Worked Example: Step-by-Step Mutation of a Minibinder to a DUF411 Domain-Containing Protein

The target is a bacterial DUF411 domain-containing protein.

Target sequence: MHVYKTETCGCCSLWVEHMEAAGFEVTVENLSNADLMALKERHGIPLELTSCHTALAGGYVFEGHIPAQSVKSFLEDSPEVAGLAVPGMPLGSPGMEHPRPQPYDVIAFDGKGNRTVFAHIDPR

Starting binder sequence: NENERLYGFYQFFERMSEAYFRLRRRGEATEEAEEFYRRQHRDFLEWMEDYGDEDARRLYEELMRRQ

Predicted structure:
Amino acid sequence: MHVYKTETCGCCSLWVEHMEAAGFEVTVENLSNADLMALKERHGIPLELTSCHTALAGGYVFEGHIPAQSVKSFLEDSPEVAGLAVPGMPLGSPGMEHPRPQPYDVIAFDGKGNRTVFAHIDPR
Amino acid sequence: NENERLYGFYQFFERMSEAYFRLRRRGEATEEAEEFYRRQHRDFLEWMEDYGDEDARRLYEELMRRQ
Repeated sequence: MHVYKTETCGCCSLWVEHMEAAGFEVTVENLSNADLMALKERHGIPLELTSCHTALAGGYVFEGHIPAQSVKSFLEDSPEVAGLAVPGMPLGSPGMEHPRPQPYDVIAFDGKGNRTVFAHIDPR
Repeated sequence: NENERLYGFYQFFERMSEAYFRLRRRGEATEEAEEFYRRQHRDFLEWMEDYGDEDARRLYEELMRRQ
């Protein structure tokens, strides 16, 4: 798994640690804000699905603070989509631990505008 | 630590806000983009409430002023 982030993003680094603890081998590449935005555009990630970091694995895009179990289940299924996203930076998602966590969705998306809820996560 | 997570969120919120308001000025902002912006704004302020410092609040105020 190869992760793109800004150098100073602490929540991104915590997500990397979450993935490593789950058994993923992770490489990291730090980009400027502008280059990170350009990367997300090249991968066709709509604004409303973007987060602070972007990971690539198995020909898929993994956008944001996705639970490692969701990534594992998704890769086992090997569906014909572009990838998964957790839009934004939800309170209580991996790397965004918070005293008042909230439910959030893991979204499967393709390059044609189709989206489905892959998993519903309740961190409460 | 909490400041590093706050700064990561600030960098994301800054980039996303600038992209959203650019679309809005062009009349190209969708309802999904507007709802996403409002949700991220709310979540960022939640982080600021617990973990914000004077410097982070000043950065936020400057960001909102230039939008």

All structures and binding outcomes described here were computed, not measured in the laboratory.

Step 1. The first mutation was Arg15Gln, in helix 1 of the binder. In the starting design, Arg15 hydrogen-bonded to the target's Asn33 and packed against the target's Asn33 and Met37. The predicted binding call for Arg15Gln was improved relative to the running best, which at this point was the starting design. Gln15 kept its packing on Asn33 but lost the hydrogen bond and the contact with Met37. Nearby, the binder's Arg5 exchanged packing on the target's Cys11 for packing on its Met96. A likely reason is that the arginine's charge had no opposite charge to pair with among the target residues it touched, so little was lost with it. Arg15Gln was carried into the running best.

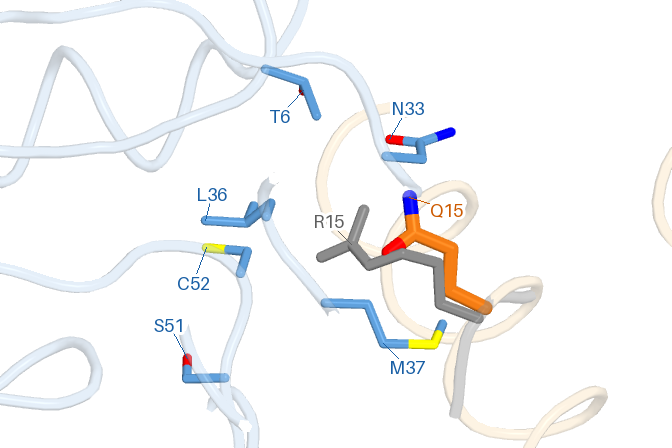
Close-up of Arg15Gln, with the old side chain in gray, the new one in orange and the target's Thr6, Asn33, Leu36, Met37, Ser51 and Cys52 in blue. Each close-up shows one of several predicted models, with close polar atoms joined by dashes; a bond that most other predictions lack is treated as absent in the text.

Step 2. Two mutations in helix 2 were made together, Phe36Tyr/Glu46Phe. Phe36 packed against the target's Leu47, Glu48, Pro87 and Gly88. Glu46 packed on the target's Leu91 and formed a salt bridge with its Arg100. The predicted affinity conferred by Phe36Tyr/Glu46Phe trailed that of the running best. Tyr36 still packed on Leu47, Glu48 and Pro87 and gained hydrogen bonds to Thr50, one of them to its backbone, but no longer packed on Gly88. Phe46 stayed on Leu91 and gave up the salt bridge. The new hydrogen bonds evidently did not make up for the losses in the model, but the pair does not show which mutation was responsible. Phe36 and Glu46 were retained.

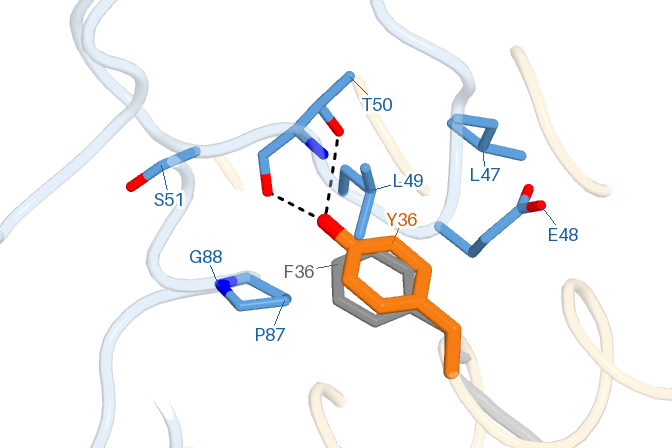
Close-up of Phe36Tyr, with the target's Leu47, Glu48, Leu49, Thr50, Ser51, Pro87 and Gly88.

Step 3. The next mutation returned to position 15 in helix 1: Gln15Ala. In the running best, Gln15 packed on the target's Asn33. With the running best as reference, Gln15Ala was predicted to be about equivalent. Ala15 made only slight contact with Asn33 and Met37. Around it, Arg5 moved from Met96 back to Cys11 and its side chain hydrogen-bonded to the backbone of the target's Glu97, while the backbone of the binder's Gln11 hydrogen-bonded to Asn33. The result suggests that a small, uncharged residue served about as well here as a longer polar one. Gln15 stayed in place.

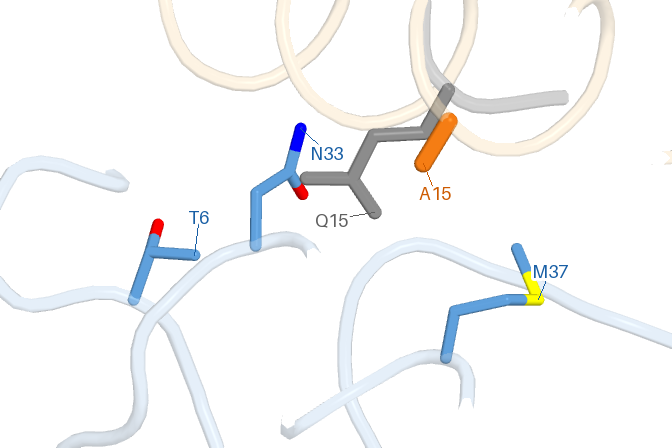
Close-up of Gln15Ala, with the target's Thr6, Asn33 and Met37.

Step 4. Glu4Asn changed a residue near the start of helix 1. Glu4 packed on the target's Gly10. The predicted binding call for Glu4Asn was essentially unchanged relative to the running best. Asn4 met the same glycine through a hydrogen bond between the two backbones. Since glycine has no side chain to pair with a charge, losing the glutamate's charge probably cost little. The running best kept Glu4.

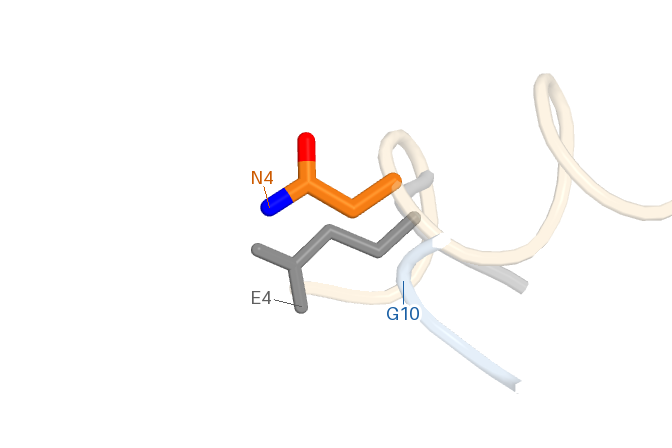
Close-up of Glu4Asn, with the target's Gly10.

Step 5. Glu4Gln/Glu46Val joined a mutation in helix 1 to one in helix 2. Glu4 packed on the target's Gly10, while Glu46 packed on Leu91 and formed a salt bridge with Arg100. The predicted affinity conferred by Glu4Gln/Glu46Val exceeded that of the running best. Gln4 continued to pack on Gly10. Val46 continued to pack on Leu91, without the salt bridge. A nonpolar valine is a reasonable match for a leucine, which may have offset the lost charge pairing, but the two mutations were not separated and neither can be given the credit alone. Both were carried forward, so the running best now held Gln4, Gln15 and Val46.

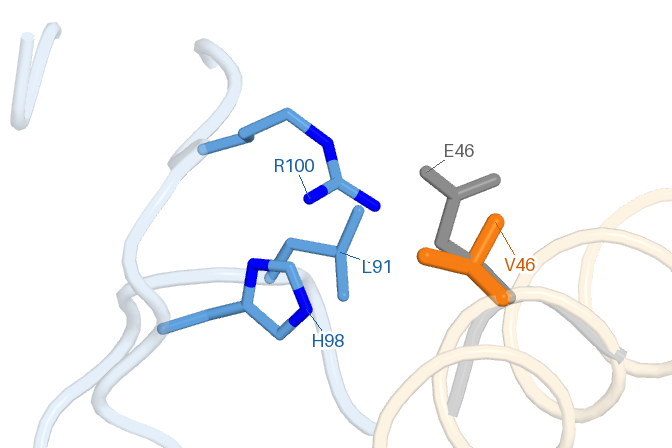
Close-up of Glu46Val, with the target's Leu91, His98 and Arg100.

Step 6. Ala33Thr was made in helix 2. Ala33 lay at the margin of the interface, in slight contact with the target's Leu47 and Glu48. With the running best as reference, Ala33Thr was predicted to be about equivalent. Thr33 packed more definitely on Glu48, and the binder's Gln11 gained packing on the target's Thr6. These modest additions brought no predicted benefit, and the contacts do not explain why. Ala33 was retained.

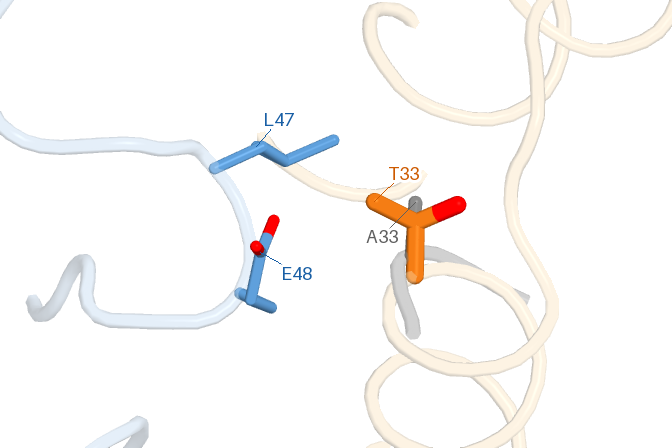
Close-up of Ala33Thr, with the target's Leu47 and Glu48.

Step 7. Phe9Val shortened an aromatic side chain in helix 1. Phe9 packed on two of the target's methionines, Met89 and Met96. The predicted binding call for Phe9Val was weakened relative to the running best. Val9 still reached both methionines, but contacts elsewhere changed: Gln4 left Gly10, Gln40 lost its side-chain hydrogen bond to the backbone of Met89, and Trp47 lost its packing on Glu97. Arg5 gained packing on Cys11. The likely reason is size, since valine offers less nonpolar surface than phenylalanine. Phe9 was kept.

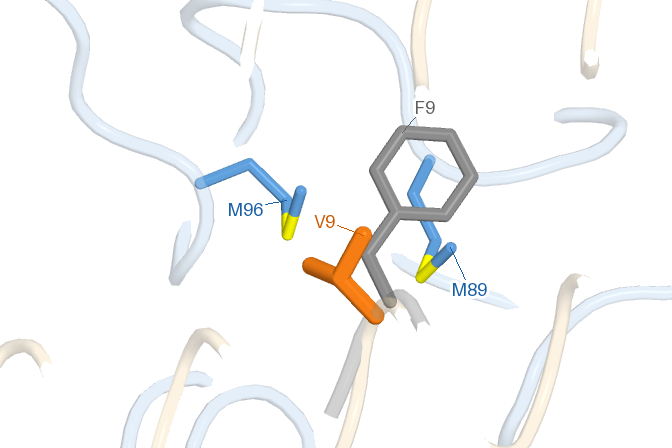
Close-up of Phe9Val, with the target's Met89 and Met96.

Step 8. Phe36Val/Arg39Ala changed two residues of helix 2. Phe36 packed on the target's Leu47, Glu48, Pro87 and Gly88, whereas Arg39 had no steady contact with the target. The predicted affinity conferred by Phe36Val/Arg39Ala trailed that of the running best by a wide margin. Val36 held only Glu48, and Ala39, like the arginine, touched nothing steadily. Gln40 and Asp43 picked up packing on Gly88 and Leu91, but Gln4 and Arg5 lost packing on Gly10 and Met96, and Gln11 lost its hydrogen bond to Thr8. The smaller side chain at position 36 is the more visible loss, although the pairing leaves some doubt. Neither mutation was adopted.

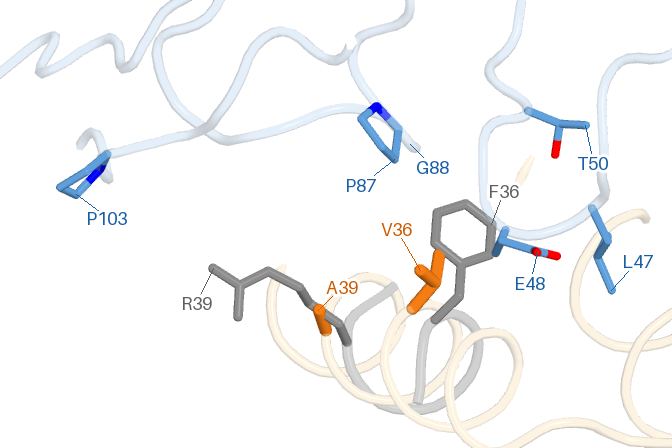
Close-up of Phe36Val/Arg39Ala, with the target's Leu47, Glu48, Thr50, Pro87, Gly88 and Pro103.

Step 9. Gln4Ile placed a nonpolar residue near the start of helix 1. Gln4 packed on the target's Gly10. With the running best as reference, Gln4Ile was predicted to be about equivalent. Ile4 packed on the same glycine. A contact with so small a partner probably asks little of the side chain's polarity. Gln4 remained.

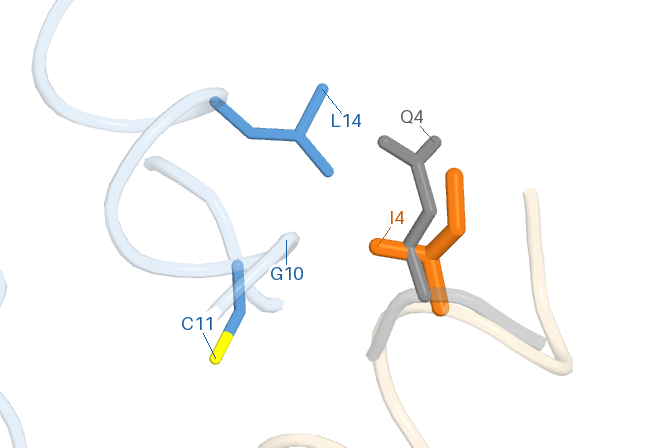
Close-up of Gln4Ile, with the target's Gly10, Cys11 and Leu14.

Step 10. Trp47Tyr exchanged one aromatic residue for another in helix 2. Trp47 packed on the target's Leu91, Met96, Glu97 and His98. The predicted binding call for Trp47Tyr was weakened relative to the running best. Tyr47 still packed on Leu91, Met96 and His98, and its side chain gained hydrogen bonds to the backbones of Met96 and Glu97, but its packing on Glu97 was gone. The likely reason is that tyrosine is the smaller ring system, and the added hydrogen bonds did not compensate for the lost surface. Trp47 was kept.

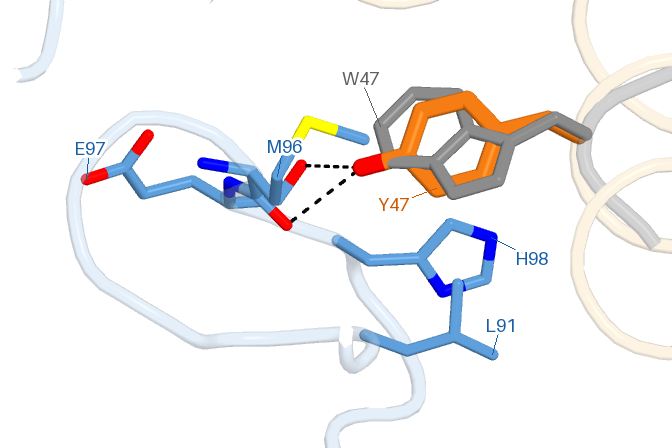
Close-up of Trp47Tyr, with the target's Leu91, Met96, Glu97 and His98.

Step 11. Phe9Arg put a charged residue in helix 1 where Phe9 packed on the target's Met89 and Met96. The predicted affinity conferred by Phe9Arg fell far short of that of the running best. Arg9 packed on both methionines and its side chain hydrogen-bonded to the backbone of Met89. In exchange, Gln40 lost its own hydrogen bond to that backbone, and Gln4 and Arg5 lost packing on Gly10 and Met96. Gln11 and Gln15 gained contacts with Thr6 and Asn33. A positive charge is probably a poor match for the nonpolar methionine side chains. Phe9 was retained.

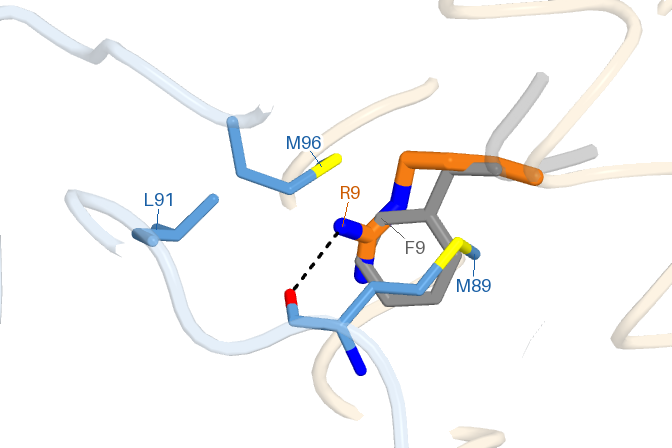
Close-up of Phe9Arg, with the target's Met89, Leu91 and Met96.

Step 12. Arg5Tyr/Gln11Ser changed two contact residues of helix 1. Arg5 packed on the target's Leu14, Gly95 and Met96, hydrogen-bonded through its side chain to the backbone of Gly95, and formed a salt bridge with Glu97. Gln11 hydrogen-bonded to Thr6 and Thr8. With the running best as reference, Arg5Tyr/Gln11Ser was predicted to be far worse. Tyr5 packed on Cys11 and Met96 and hydrogen-bonded to the backbone of Glu97, but could not replace the salt bridge. Ser11 kept a hydrogen bond to Thr6, lost the one to Thr8 and gained others to Asn33. Contacts by Gln40, Val46 and Trp47 were also lost. Losing the arginine's charge opposite Glu97 is a plausible contributor, but the two mutations were not tested apart. Both original residues stayed.

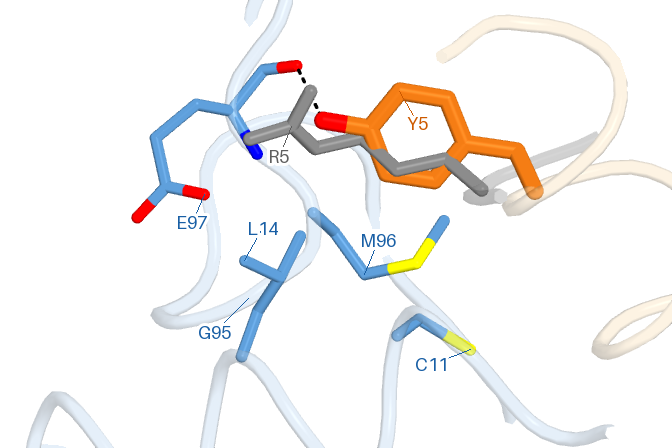
Close-up of Arg5Tyr, with the target's Cys11, Leu14, Gly95, Met96 and Glu97.

Step 13. Phe9Tyr added a hydroxyl group to the helix 1 aromatic that packed on the target's Met89 and Met96. The predicted binding call for Phe9Tyr was greatly weakened relative to the running best. Tyr9 packed on the same two methionines and formed no new hydrogen bond. Arg5 lost its packing on Met96 and its hydrogen bond to the backbone of Gly95, and Gln4 lost Gly10, while Gln15 gained Met37. The likely reason is that the added polar group sat poorly in nonpolar surroundings. Phe9 was kept.

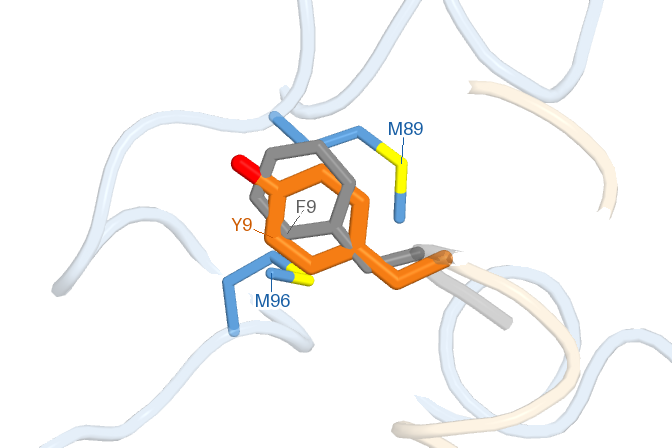
Close-up of Phe9Tyr, with the target's Met89 and Met96.

Step 14. Ala33His introduced a larger, polar side chain in helix 2, where Ala33 made slight contact with the target's Leu47 and Glu48. The predicted affinity conferred by Ala33His roughly equaled that of the running best. His33 packed on both residues and hydrogen-bonded to Glu48. The binder's Glu32 formed a salt bridge with the target's Arg115 but also came close to Glu48, which carries the same charge, and Gln11 exchanged its hydrogen bond to Thr8 for packing on Thr6. These gains and losses may have balanced. Ala33 was retained.

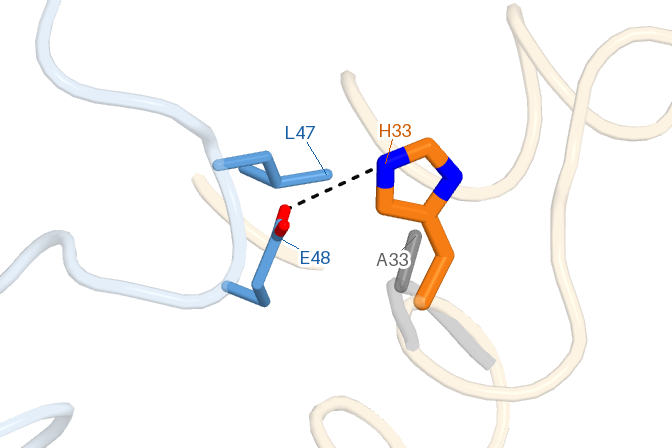
Close-up of Ala33His, with the target's Leu47 and Glu48.

Step 15. Tyr20Ile/Phe36Trp changed one residue in each helix. Tyr20, in helix 1, made slight contact with the target's Leu47. Phe36, in helix 2, packed on Leu47, Glu48, Pro87 and Gly88. With the running best as reference, Tyr20Ile/Phe36Trp was predicted to be far worse. Ile20 made the same slight contact as before. Trp36 kept Leu47 and Glu48 but lost Pro87 and Gly88, and Gln4 and Arg5 lost packing on Gly10 and Met96. Tryptophan may be too large for this site, though the paired mutation prevents a firm assignment. Neither change was adopted.

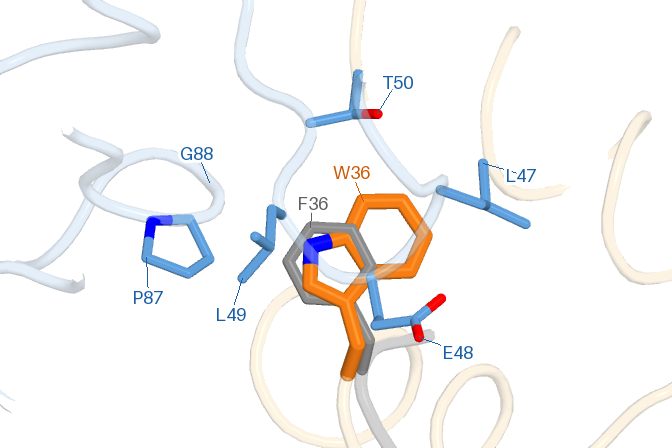
Close-up of Phe36Trp, with the target's Leu47, Glu48, Leu49, Thr50, Pro87 and Gly88.

Step 16. Phe36Met tested position 36 of helix 2 alone, replacing the phenylalanine that packed on the target's Leu47, Glu48, Pro87 and Gly88. The predicted binding call for Phe36Met was greatly weakened relative to the running best. Met36 kept Glu48, Pro87 and Gly88 but lost Leu47. Gln40, Asp43 and Tyr51 gained packing, whereas Gln4 and Arg5 lost theirs on Gly10 and Met96, and Gln11 lost its hydrogen bond to Thr8. Methionine is nonpolar too, so the flat aromatic ring itself seems to matter. Phe36 was kept.

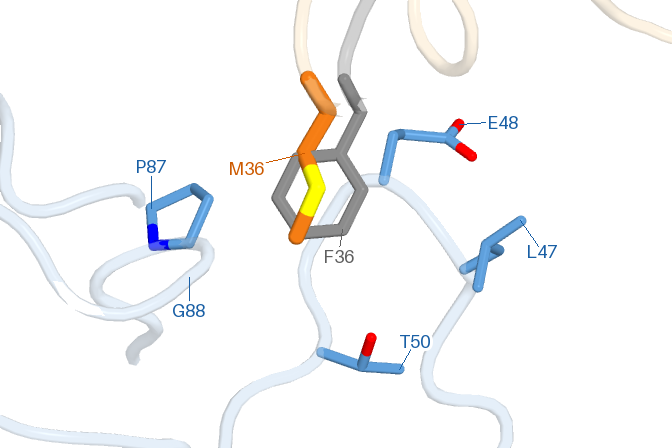
Close-up of Phe36Met, with the target's Leu47, Glu48, Thr50, Pro87 and Gly88.

Step 17. Glu32Asn/Tyr51Arg changed two residues of helix 2. Glu32 packed on the target's Glu48, and Tyr51 made slight contact with His98 and Pro99. The predicted affinity conferred by Glu32Asn/Tyr51Arg trailed that of the running best by a wide margin. Asn32 still packed on Glu48, Arg51 had no steady contact, and Gln15 gained packing on Met37. These small changes do not account for so large a predicted loss, and the pair cannot be divided. Glu32 and Tyr51 were retained.

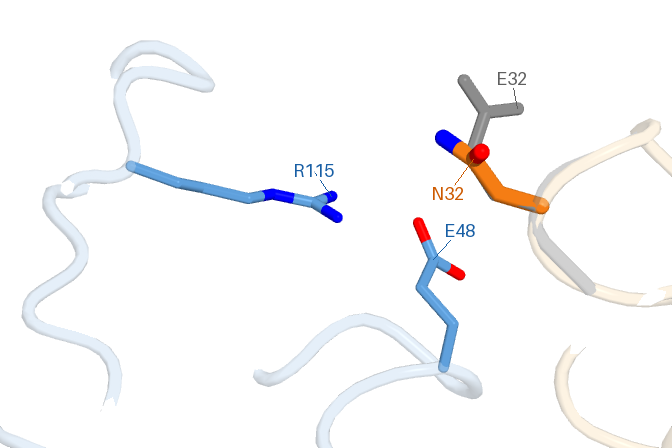
Close-up of Glu32Asn, with the target's Glu48 and Arg115.

Step 18. Phe9Tyr/Phe36Asp altered an aromatic residue in each helix. Phe9 packed on the target's Met89 and Met96, and Phe36 on Leu47, Glu48, Pro87 and Gly88. With the running best as reference, Phe9Tyr/Phe36Asp was predicted to be far worse. Tyr9 kept both methionines, while Asp36 kept only Glu48. Gln40 lost its hydrogen bond to the backbone of Met89. Aspartate is small and shares Glu48's negative charge, which probably added to the harm, but Phe9Tyr alone had already been predicted to be far worse. Neither mutation was adopted.

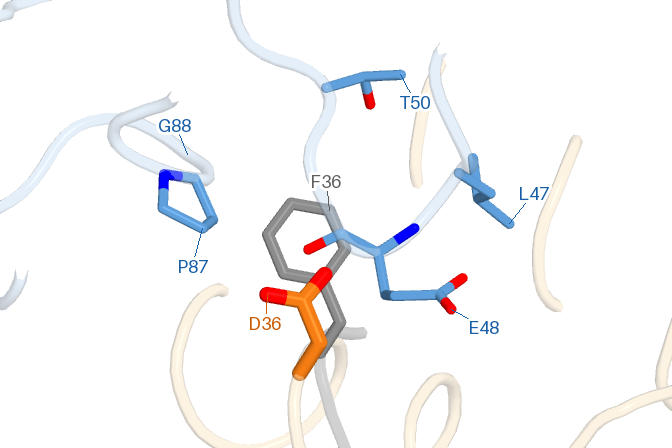
Close-up of Phe36Asp, with the target's Leu47, Glu48, Thr50, Pro87 and Gly88.

The best design overall was the one reached in step 5, carrying Glu4Gln, Arg15Gln and Glu46Val. It was predicted to bind better than the starting design.

Final binder sequence: NENQRLYGFYQFFEQMSEAYFRLRRRGEATEEAEEFYRRQHRDFLVWMEDYGDEDARRLYEELMRRQ

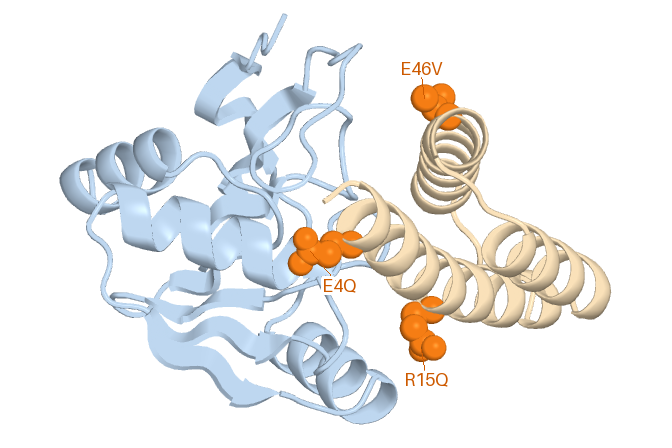
The whole final complex, with the target in pale blue, the binder in pale orange and the side chains that differ from the start as orange spheres.

What this target wants from a binder, as far as the predictions show, is a pair of helices presenting aromatic residues to its nonpolar surface. Position 9 favors phenylalanine against the target's Met89 and Met96: valine, tyrosine and arginine were all predicted to be weaker. Position 36 also favors phenylalanine, against Leu47, Glu48, Pro87 and Gly88. Methionine alone was far worse there, and every design with tyrosine, valine, tryptophan or aspartate also fell short, though each of those was paired with another mutation. Position 47 favors tryptophan over tyrosine beside Leu91, Met96, Glu97 and His98.

Around these aromatics, the predictions favor keeping Arg5, which pairs with Glu97, together with Gln11, which hydrogen-bonds to Thr6 and Thr8, and likewise keeping Glu32 with Tyr51. Because each pair was changed only jointly, the importance of any one member is unsettled. Phe12, Gln40 and Asp50 also make modelled contacts but were never mutated.

Other positions were more permissive. Near Gly10, position 4 accepted glutamate, asparagine, glutamine or isoleucine with little sign of preference, although glutamine arrived together with Val46. Position 15 favored uncharged glutamine over arginine, with alanine about as good. Position 33 gained nothing from threonine or histidine. At position 46, valine against Leu91 belonged to an improved pair and phenylalanine to a weakened one, so a modest nonpolar residue is a reasonable but unproven choice.

The predictions advise against shrinking the aromatics at positions 9, 36 and 47, or adding polar or charged groups at position 9. They also caution against counting a new hydrogen bond as a gain in itself: at positions 9 and 47, mutations that added one were still predicted to bind less well.